# Side-chain substitutions in a nanobody designed against a nematode DB domain

The surface covered by this nanobody lies on a DB domain-containing protein (a domain of unknown function) from Rhabditida, and is formed by several helical segments and an adjoining loop. All structures and outcomes described here come from computation, not from an assay.

Target sequence: MKCCKERNVDVKCESRCNFDILSRRVLMAMFIGSDPCPQNHGRDLMLCAAQKLDHTACCKLKGVSRTAAGEKCLGFCRMTVDNRFQIDLSMLPCWAVLNDIKDCFKEEIILKVS

Starting nanobody: QVQLVESGGGSVQAGGSLRLSCAASGVTSSLDYMGWFRQAPGKQREFVAAIKLGDGTLYYADSVKGRFTITRDNAKNTMYLQMDSLKPEDTAVYYCNASRVQRYGFPRFYWGQGTQVTVSS

Residues are numbered sequentially along each chain, without an antibody numbering scheme. In the starting design, binder CDR3 lies across target M30, F31, Q39 and I87, while binder Y33, F37 and F47 gather around target L89. Each mutant is made from, and compared with, the best design so far, called the reference. Substitutions are always in the binder.

(1) Introducing Y33→D, Q102→H, Y104→F and R108→L is predicted to lower binding sharply. No reliable complex emerges. In the reference, Y33 of CDR1 hydrogen-bonds to target D88 and rests against both it and L89. Aspartate would remove the ring and bring two negative charges together, a plausible cause, although the three CDR3 substitutions may contribute.

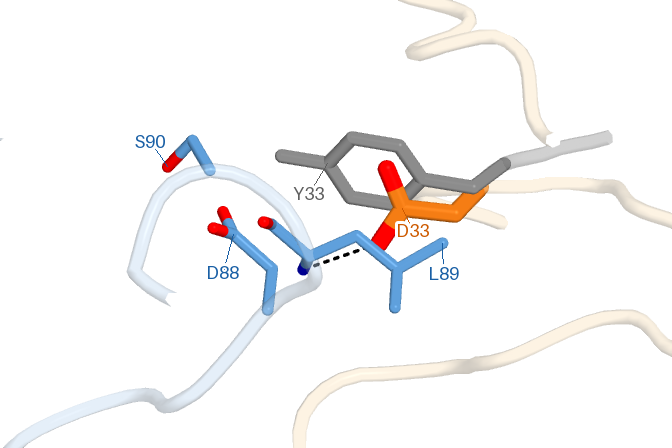
Y33→D beside target D88, L89 and S90, with the old side chain gray, the new one orange and target residues blue. Dashes in these pictures mark polar contacts in a single prediction; the text counts only contacts that most of the models share.

(2) The model indicates that Y33→F, Y104→S, G105→I and F109→S strengthen the interface. Where G105 of CDR3 only grazes the target, isoleucine fits against target G42, R43, M46, M79, F85 and I87 and forms a backbone hydrogen bond with I87. S104 bonds to the backbone of target Q39 in place of the earlier backbone bond to R43. F33 keeps its packing without the hydroxyl, while S109 gives up most of the old ring's contacts. Filling a largely hydrophobic pocket is the likeliest gain, though it is not isolated. This mutant becomes the reference.

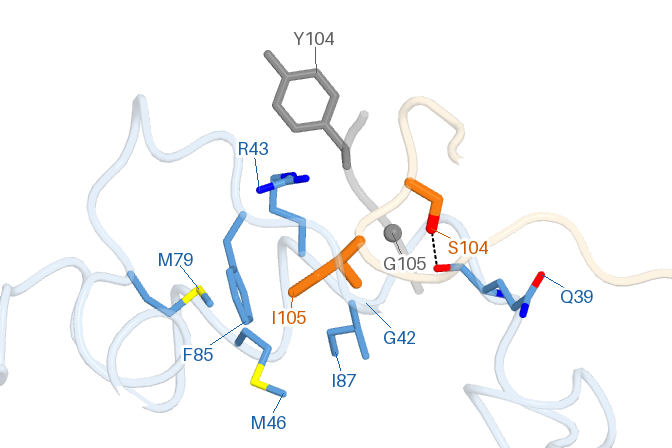
G105→I and Y104→S with target Q39, G42, R43, M46, M79, F85 and I87.

(3) For S99→Q, S104→Y, I105→G and S109→M, the computed effect on binding is unfavorable. Q99 reaches target L89, Y104 bonds to target R84, and M109 lies against target F31 and I32. These additions apparently cannot repay the loss of the isoleucine's packing and backbone bond, so the reference stands.

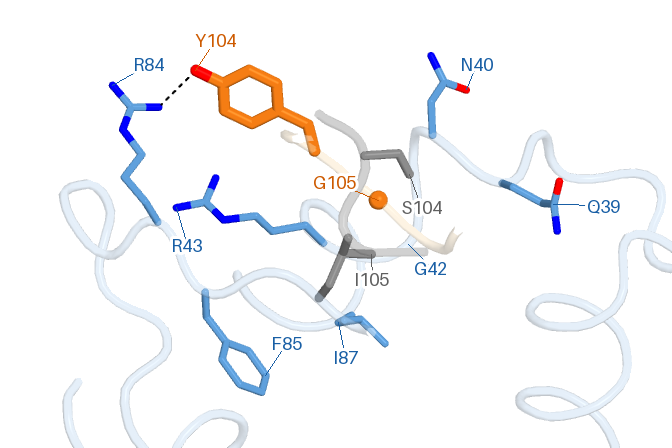
I105→G and S104→Y with target Q39, N40, G42, R43, R84, F85 and I87.

(4) Introducing A50→V and V101→P is expected to raise binding. In CDR2, valine makes firm contact with target L89, which alanine only brushes. Binder F37 trades L89 for target F31 and L92, and binder F47 gains target P93. P101 has no lasting contact, where valine had only a faint one, but may stiffen CDR3. Either substitution could be responsible, and both enter the new reference.

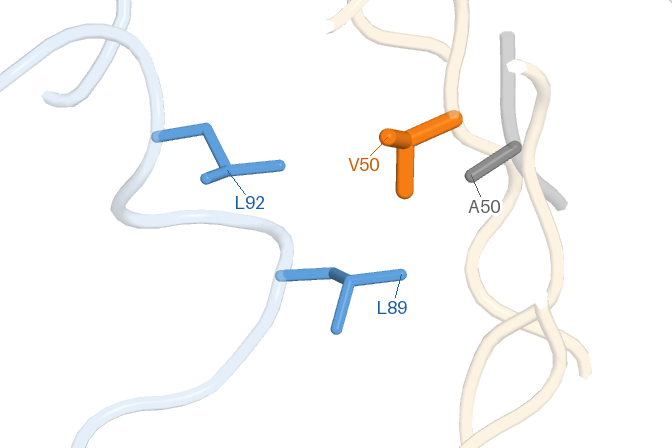
A50→V beside target L89 and L92.

(5) In the model, L58→T and R108→K leave the interface about as strong as before. Neither position, in CDR2 and CDR3 respectively, holds a steady target contact before or after, which is consistent with this tolerance. The reference is retained.

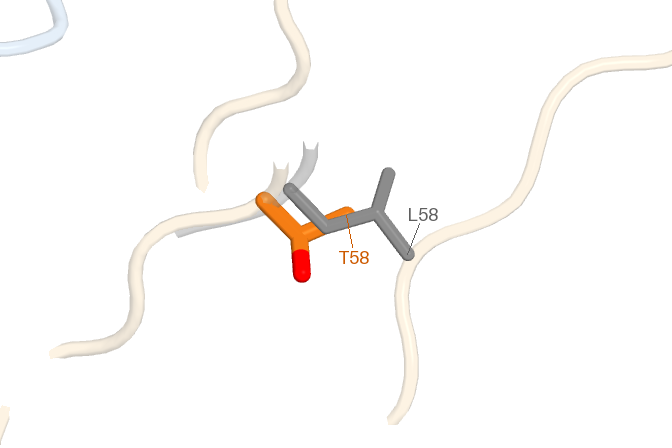
L58→T, with no target residue near enough to draw.

(6) The predicted effect of V50→A, K52→N, S99→Q and I105→G on binding is strongly unfavorable. Two hydrophobic contacts recede together, those of position 50 with target L89 and position 105 with its pocket. Binder D32 also comes close to the like-charged target D88. Position 52 stays clear of the target, and the new contact of Q99 with target L89 does not rescue the mutant.

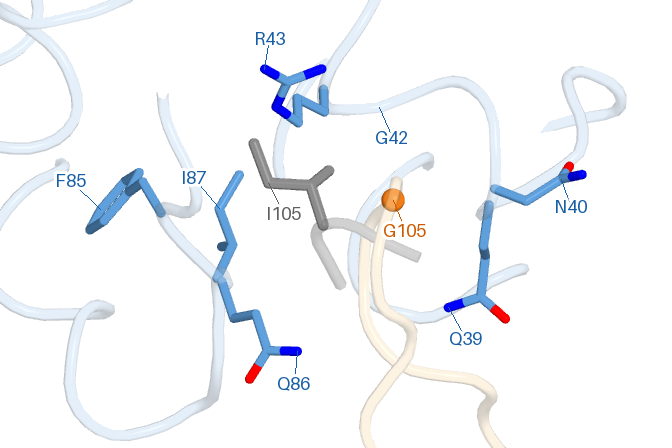
I105→G with target Q39, N40, G42, R43, F85, Q86 and I87.

(7) Introducing N97→K, I105→N, F106→L and S109→G is predicted to lower binding greatly. The complex cannot be placed with confidence. In the reference, F106 spans target L27, M30, F31, Q39 and I87, whereas N97 and S109 make only glancing contacts. Shrinking that ring while putting a polar amide in the neighboring pocket probably undermines the CDR3 anchor.

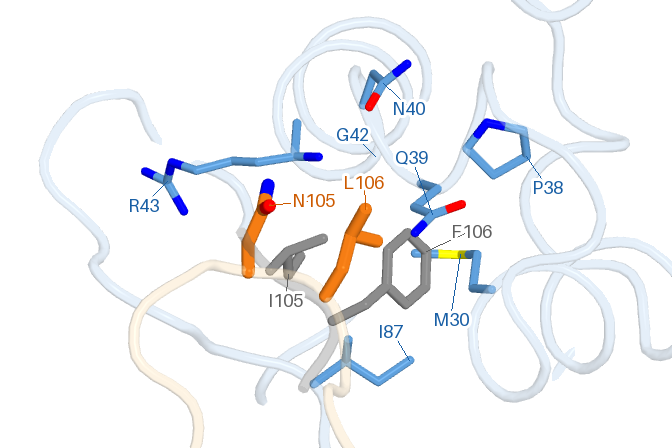
I105→N and F106→L with target M30, P38, Q39, N40, G42, R43 and I87.

(8) The model finds that Y59→P, S104→M, I105→S and F106→I weaken the interface markedly. The binder shifts, and M104 takes up contacts with target R43, N83 and F85. S105 bonds to the backbone of target Q39 but loses the pocket packing, and I106 keeps only target M30 and F31. In CDR2, P59 touches target P93 but forfeits the tyrosine's hydrogen bond to K72 and contact with S90. The new contacts seem a poor exchange for the old.

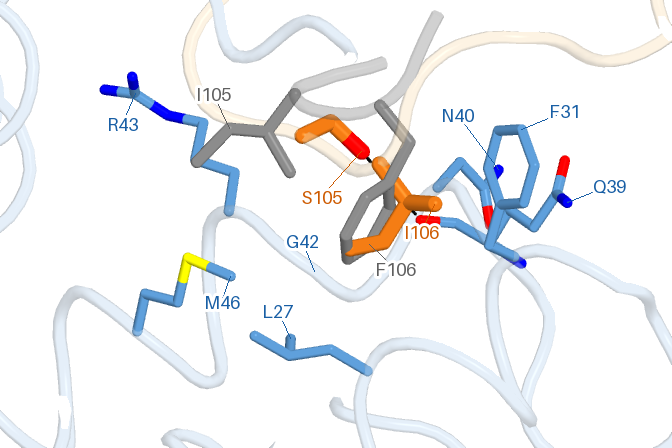
I105→S and F106→I with target L27, F31, Q39, N40, G42, R43 and M46.

(9) For T57→I, P101→V, S104→Y and I105→G, the expected effect on binding is highly unfavorable. V101 meets target Q86, and position 57 remains out of contact. Y104, however, loses the hydrogen bonds of S104 to target Q39 and Q86, and glycine again vacates the pocket. Restoring this part of the starting CDR3 appears to undo its fit.

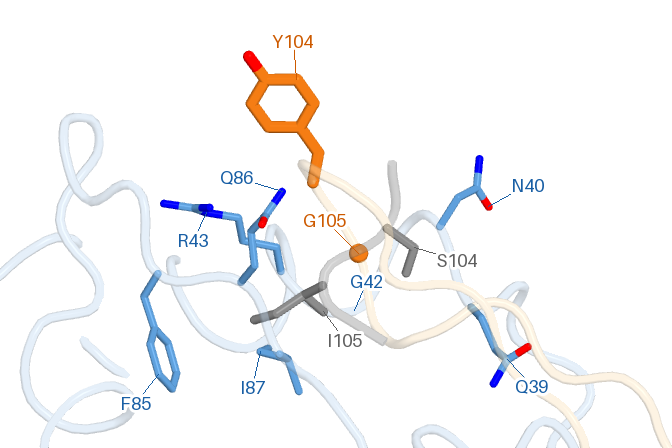
I105→G and S104→Y with target Q39, N40, G42, R43, F85, Q86 and I87.

(10) Introducing F33→Y, Y59→M, S104→K and P107→V is predicted to reduce binding severely. No dependable pose is found. Tyrosine is compatible with position 33 in the starting design, so suspicion falls more on the others: the loss of the Y59 ring, a lysine near the positive target R43, and removal of the proline that rests on target F31.

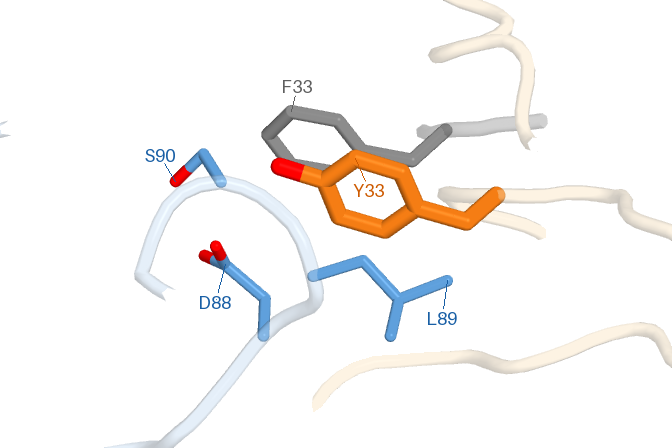
F33→Y beside target D88, L89 and S90.

(11) According to the model, F33→W, Y59→K, N97→E and S109→R greatly weaken the interface. The binder's position becomes uncertain. Tryptophan may be too large where F33 meets target D88, L89 and S90, and the new charges at 97 and 109 would lie near the hydrophobic target L89 and F31. These explanations cannot be separated.

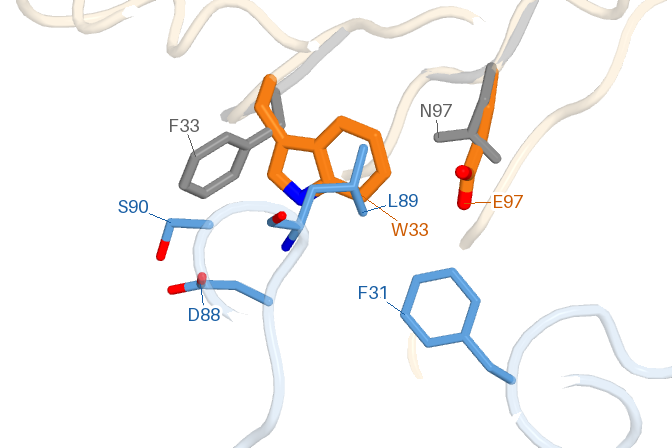
F33→W and N97→E, laid onto the earlier design's pose, with target F31, D88, L89 and S90.

(12) The computed effect of V50→A, S99→L, S104→Y and I105→G on binding is very unfavorable. L99 adds packing against target F31 and L89, and A50 still reaches L89. Yet Y104 exchanges two hydrogen bonds for contact with target R43, the pocket empties, and binder D32 again approaches target D88. Extra hydrophobic bulk elsewhere does not seem to replace I105.

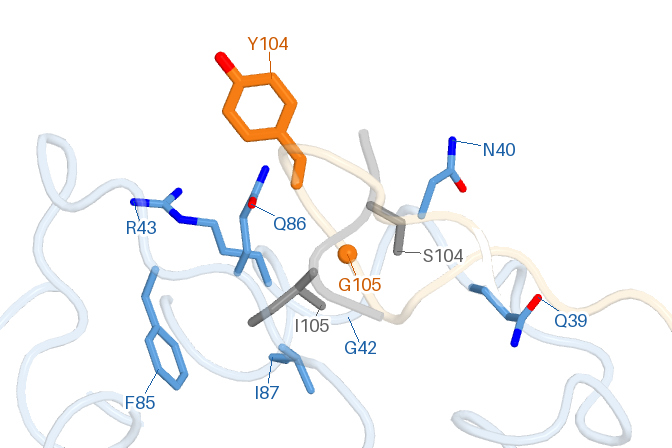
I105→G and S104→Y with target Q39, N40, G42, R43, F85, Q86 and I87.

(13) Introducing F33→Y, N97→L, R103→K and F106→V is expected to lower binding substantially. Several contacts are gained: Y33 hydrogen-bonds to target D88 and S90, L97 meets target L89, and the K103 backbone bonds to target Q86. V106, however, loses target L27, Q39 and I87, and the retained I105 slips from target M79. This suggests that the large ring at 106 matters even with isoleucine beside it.

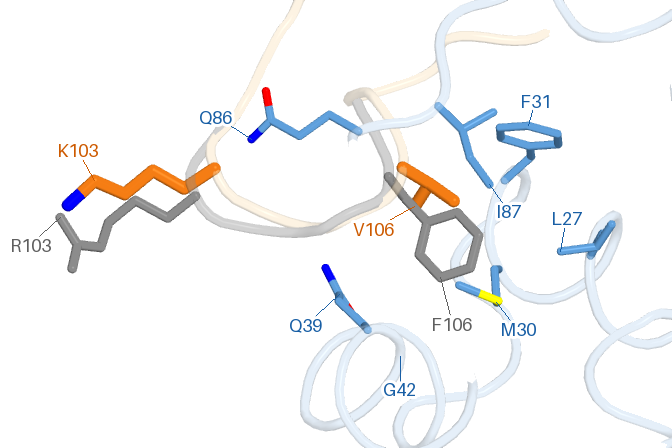
F106→V and R103→K with target L27, M30, F31, Q39, G42, Q86 and I87.

(14) The model indicates that N97→D and S99→A weaken the interface drastically. No convincing complex forms. Both original residues only skim target L89, so lost contacts do not explain the result. A charge beside that leucine, or a disturbed CDR3 base, might.

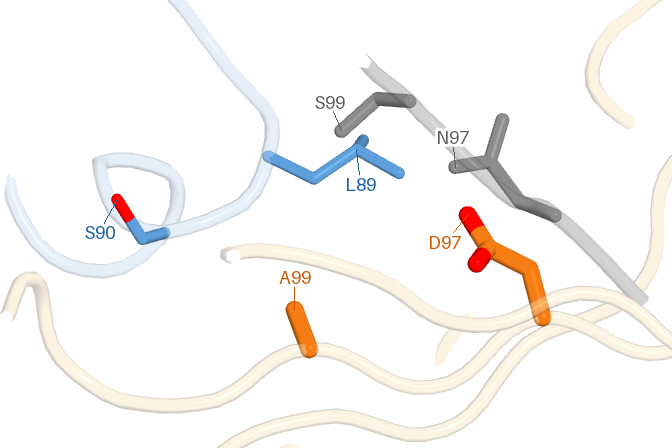
N97→D and S99→A near target L89 and S90.

(15) For T28→I, D32→N, K52→D and L58→T, the predicted effect on binding is favorable. None of these CDR1 and CDR2 positions touches the target steadily before or after, although binder F37 gains target M28 and binder F106 regains target G42. Neutralizing D32 may ease repulsion from target D88, an approach seen in mutants 6 and 12, but direct contacts leave the improvement unexplained. All four substitutions pass into the reference.

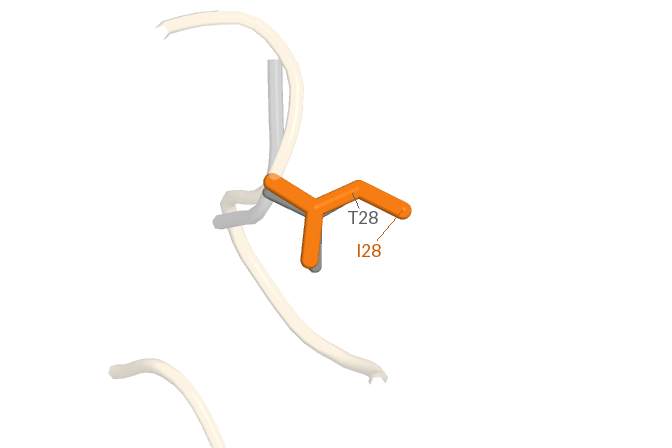
T28→I, with no target residue within drawing range.

(16) Introducing Y59→M, N97→G, I105→V and F106→I is predicted to lower binding steeply. The pose is no longer well defined. Both CDR3 anchors stay hydrophobic but shrink, suggesting that size and shape count as well. The loss of the Y59 ring from target S90 and P93, or added flexibility at 97, could also contribute.

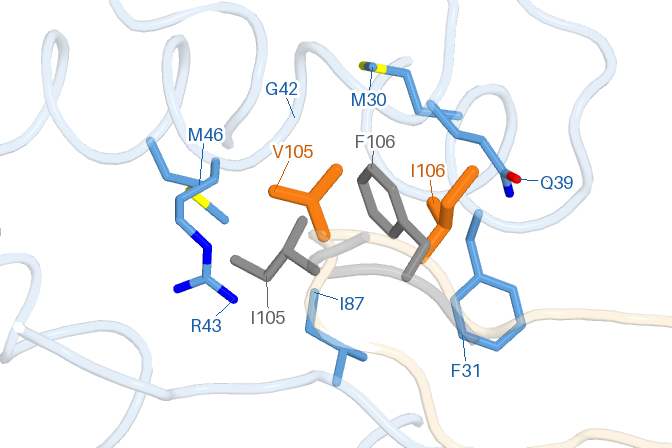
I105→V and F106→I, laid onto the earlier design's pose, with target M30, F31, Q39, G42, R43, M46 and I87.

(17) In the model, V50→T, R103→P, I105→V and P107→F weaken the interface considerably. No trustworthy arrangement results. Threonine would put a hydroxyl against target L89, and valine would fill less of the pocket. Adding a proline at 103 while replacing the one against target F31 may also reshape CDR3.

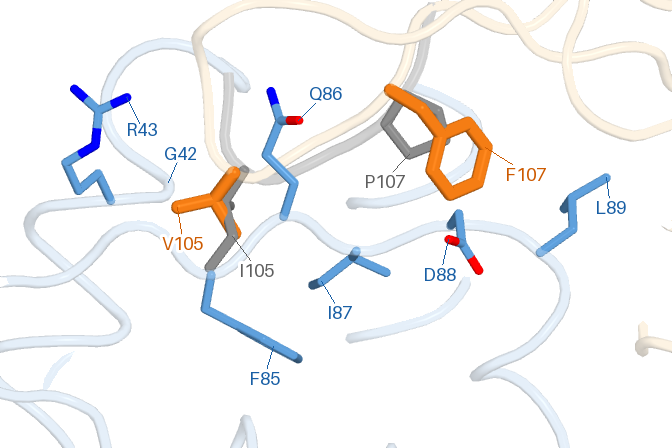
I105→V and P107→F with target G42, R43, F85, Q86, I87, D88 and L89.

(18) The computed effect of F33→L, G35→R, S104→T and F106→L on binding is strongly unfavorable. The binder finds no reliable placement. Two aromatic contacts are removed, threonine adds a branch where S104 bonds to target Q39, and arginine puts a long, charged chain where G35 lies close to target L89. Any of these could be disruptive.

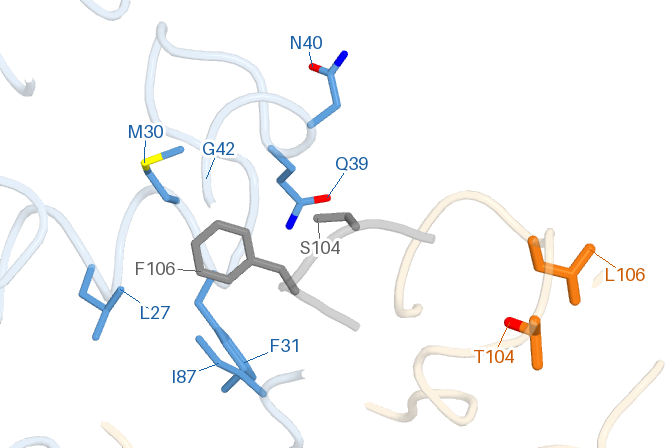
F106→L and S104→T, laid onto the earlier design's pose, with target L27, M30, F31, Q39, N40, G42 and I87.

The best design overall is mutant 15, which accumulates the substitutions of mutants 2, 4 and 15. Its interface is confidently modelled, and it is predicted to bind far better than the starting nanobody.

Final nanobody: QVQLVESGGGSVQAGGSLRLSCAASGVISSLNFMGWFRQAPGKQREFVAVIDLGDGTTYYADSVKGRFTITRDNAKNTMYLQMDSLKPEDTAVYYCNASRPQRSIFPRSYWGQGTQVTVSS

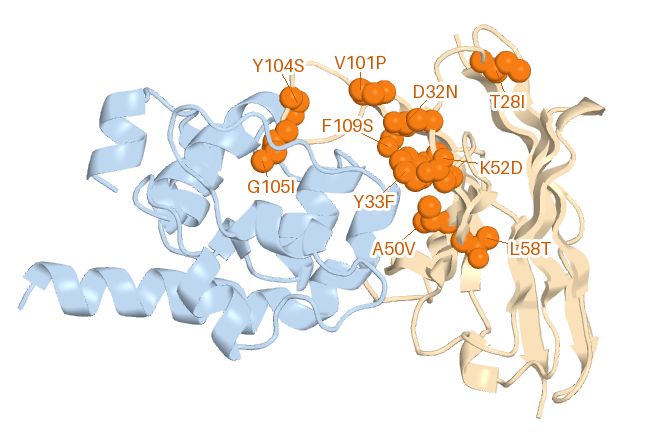
The final complex, with the target pale blue, the binder pale orange and side chains that differ from the start as orange spheres.

The predictions favor two adjacent hydrophobic anchors in CDR3. Isoleucine at binder position 105 fills the pocket formed by target G42, R43, M79, F85 and I87, and phenylalanine at 106 spreads over target L27, M30, F31 and I87. Every mutant that replaces either anchor fares worse, although always alongside other substitutions. Flanking them, a small serine at 104 hydrogen-bonds to target Q39 and Q86, and proline at 107 rests on target F31.

Around target L89, the predictions favor phenylalanine at binder position 33 and valine at 50, with binder F37, F47 and Y59 covering target M28, S90, L92 and P93. They also favor keeping N97, despite its slight contact. The changes to avoid are smaller or polar anchors, new charges beside target L89, and probably acidic side chains near target D88. Additional contacts elsewhere do not compensate for a lost anchor in any of these modelled complexes.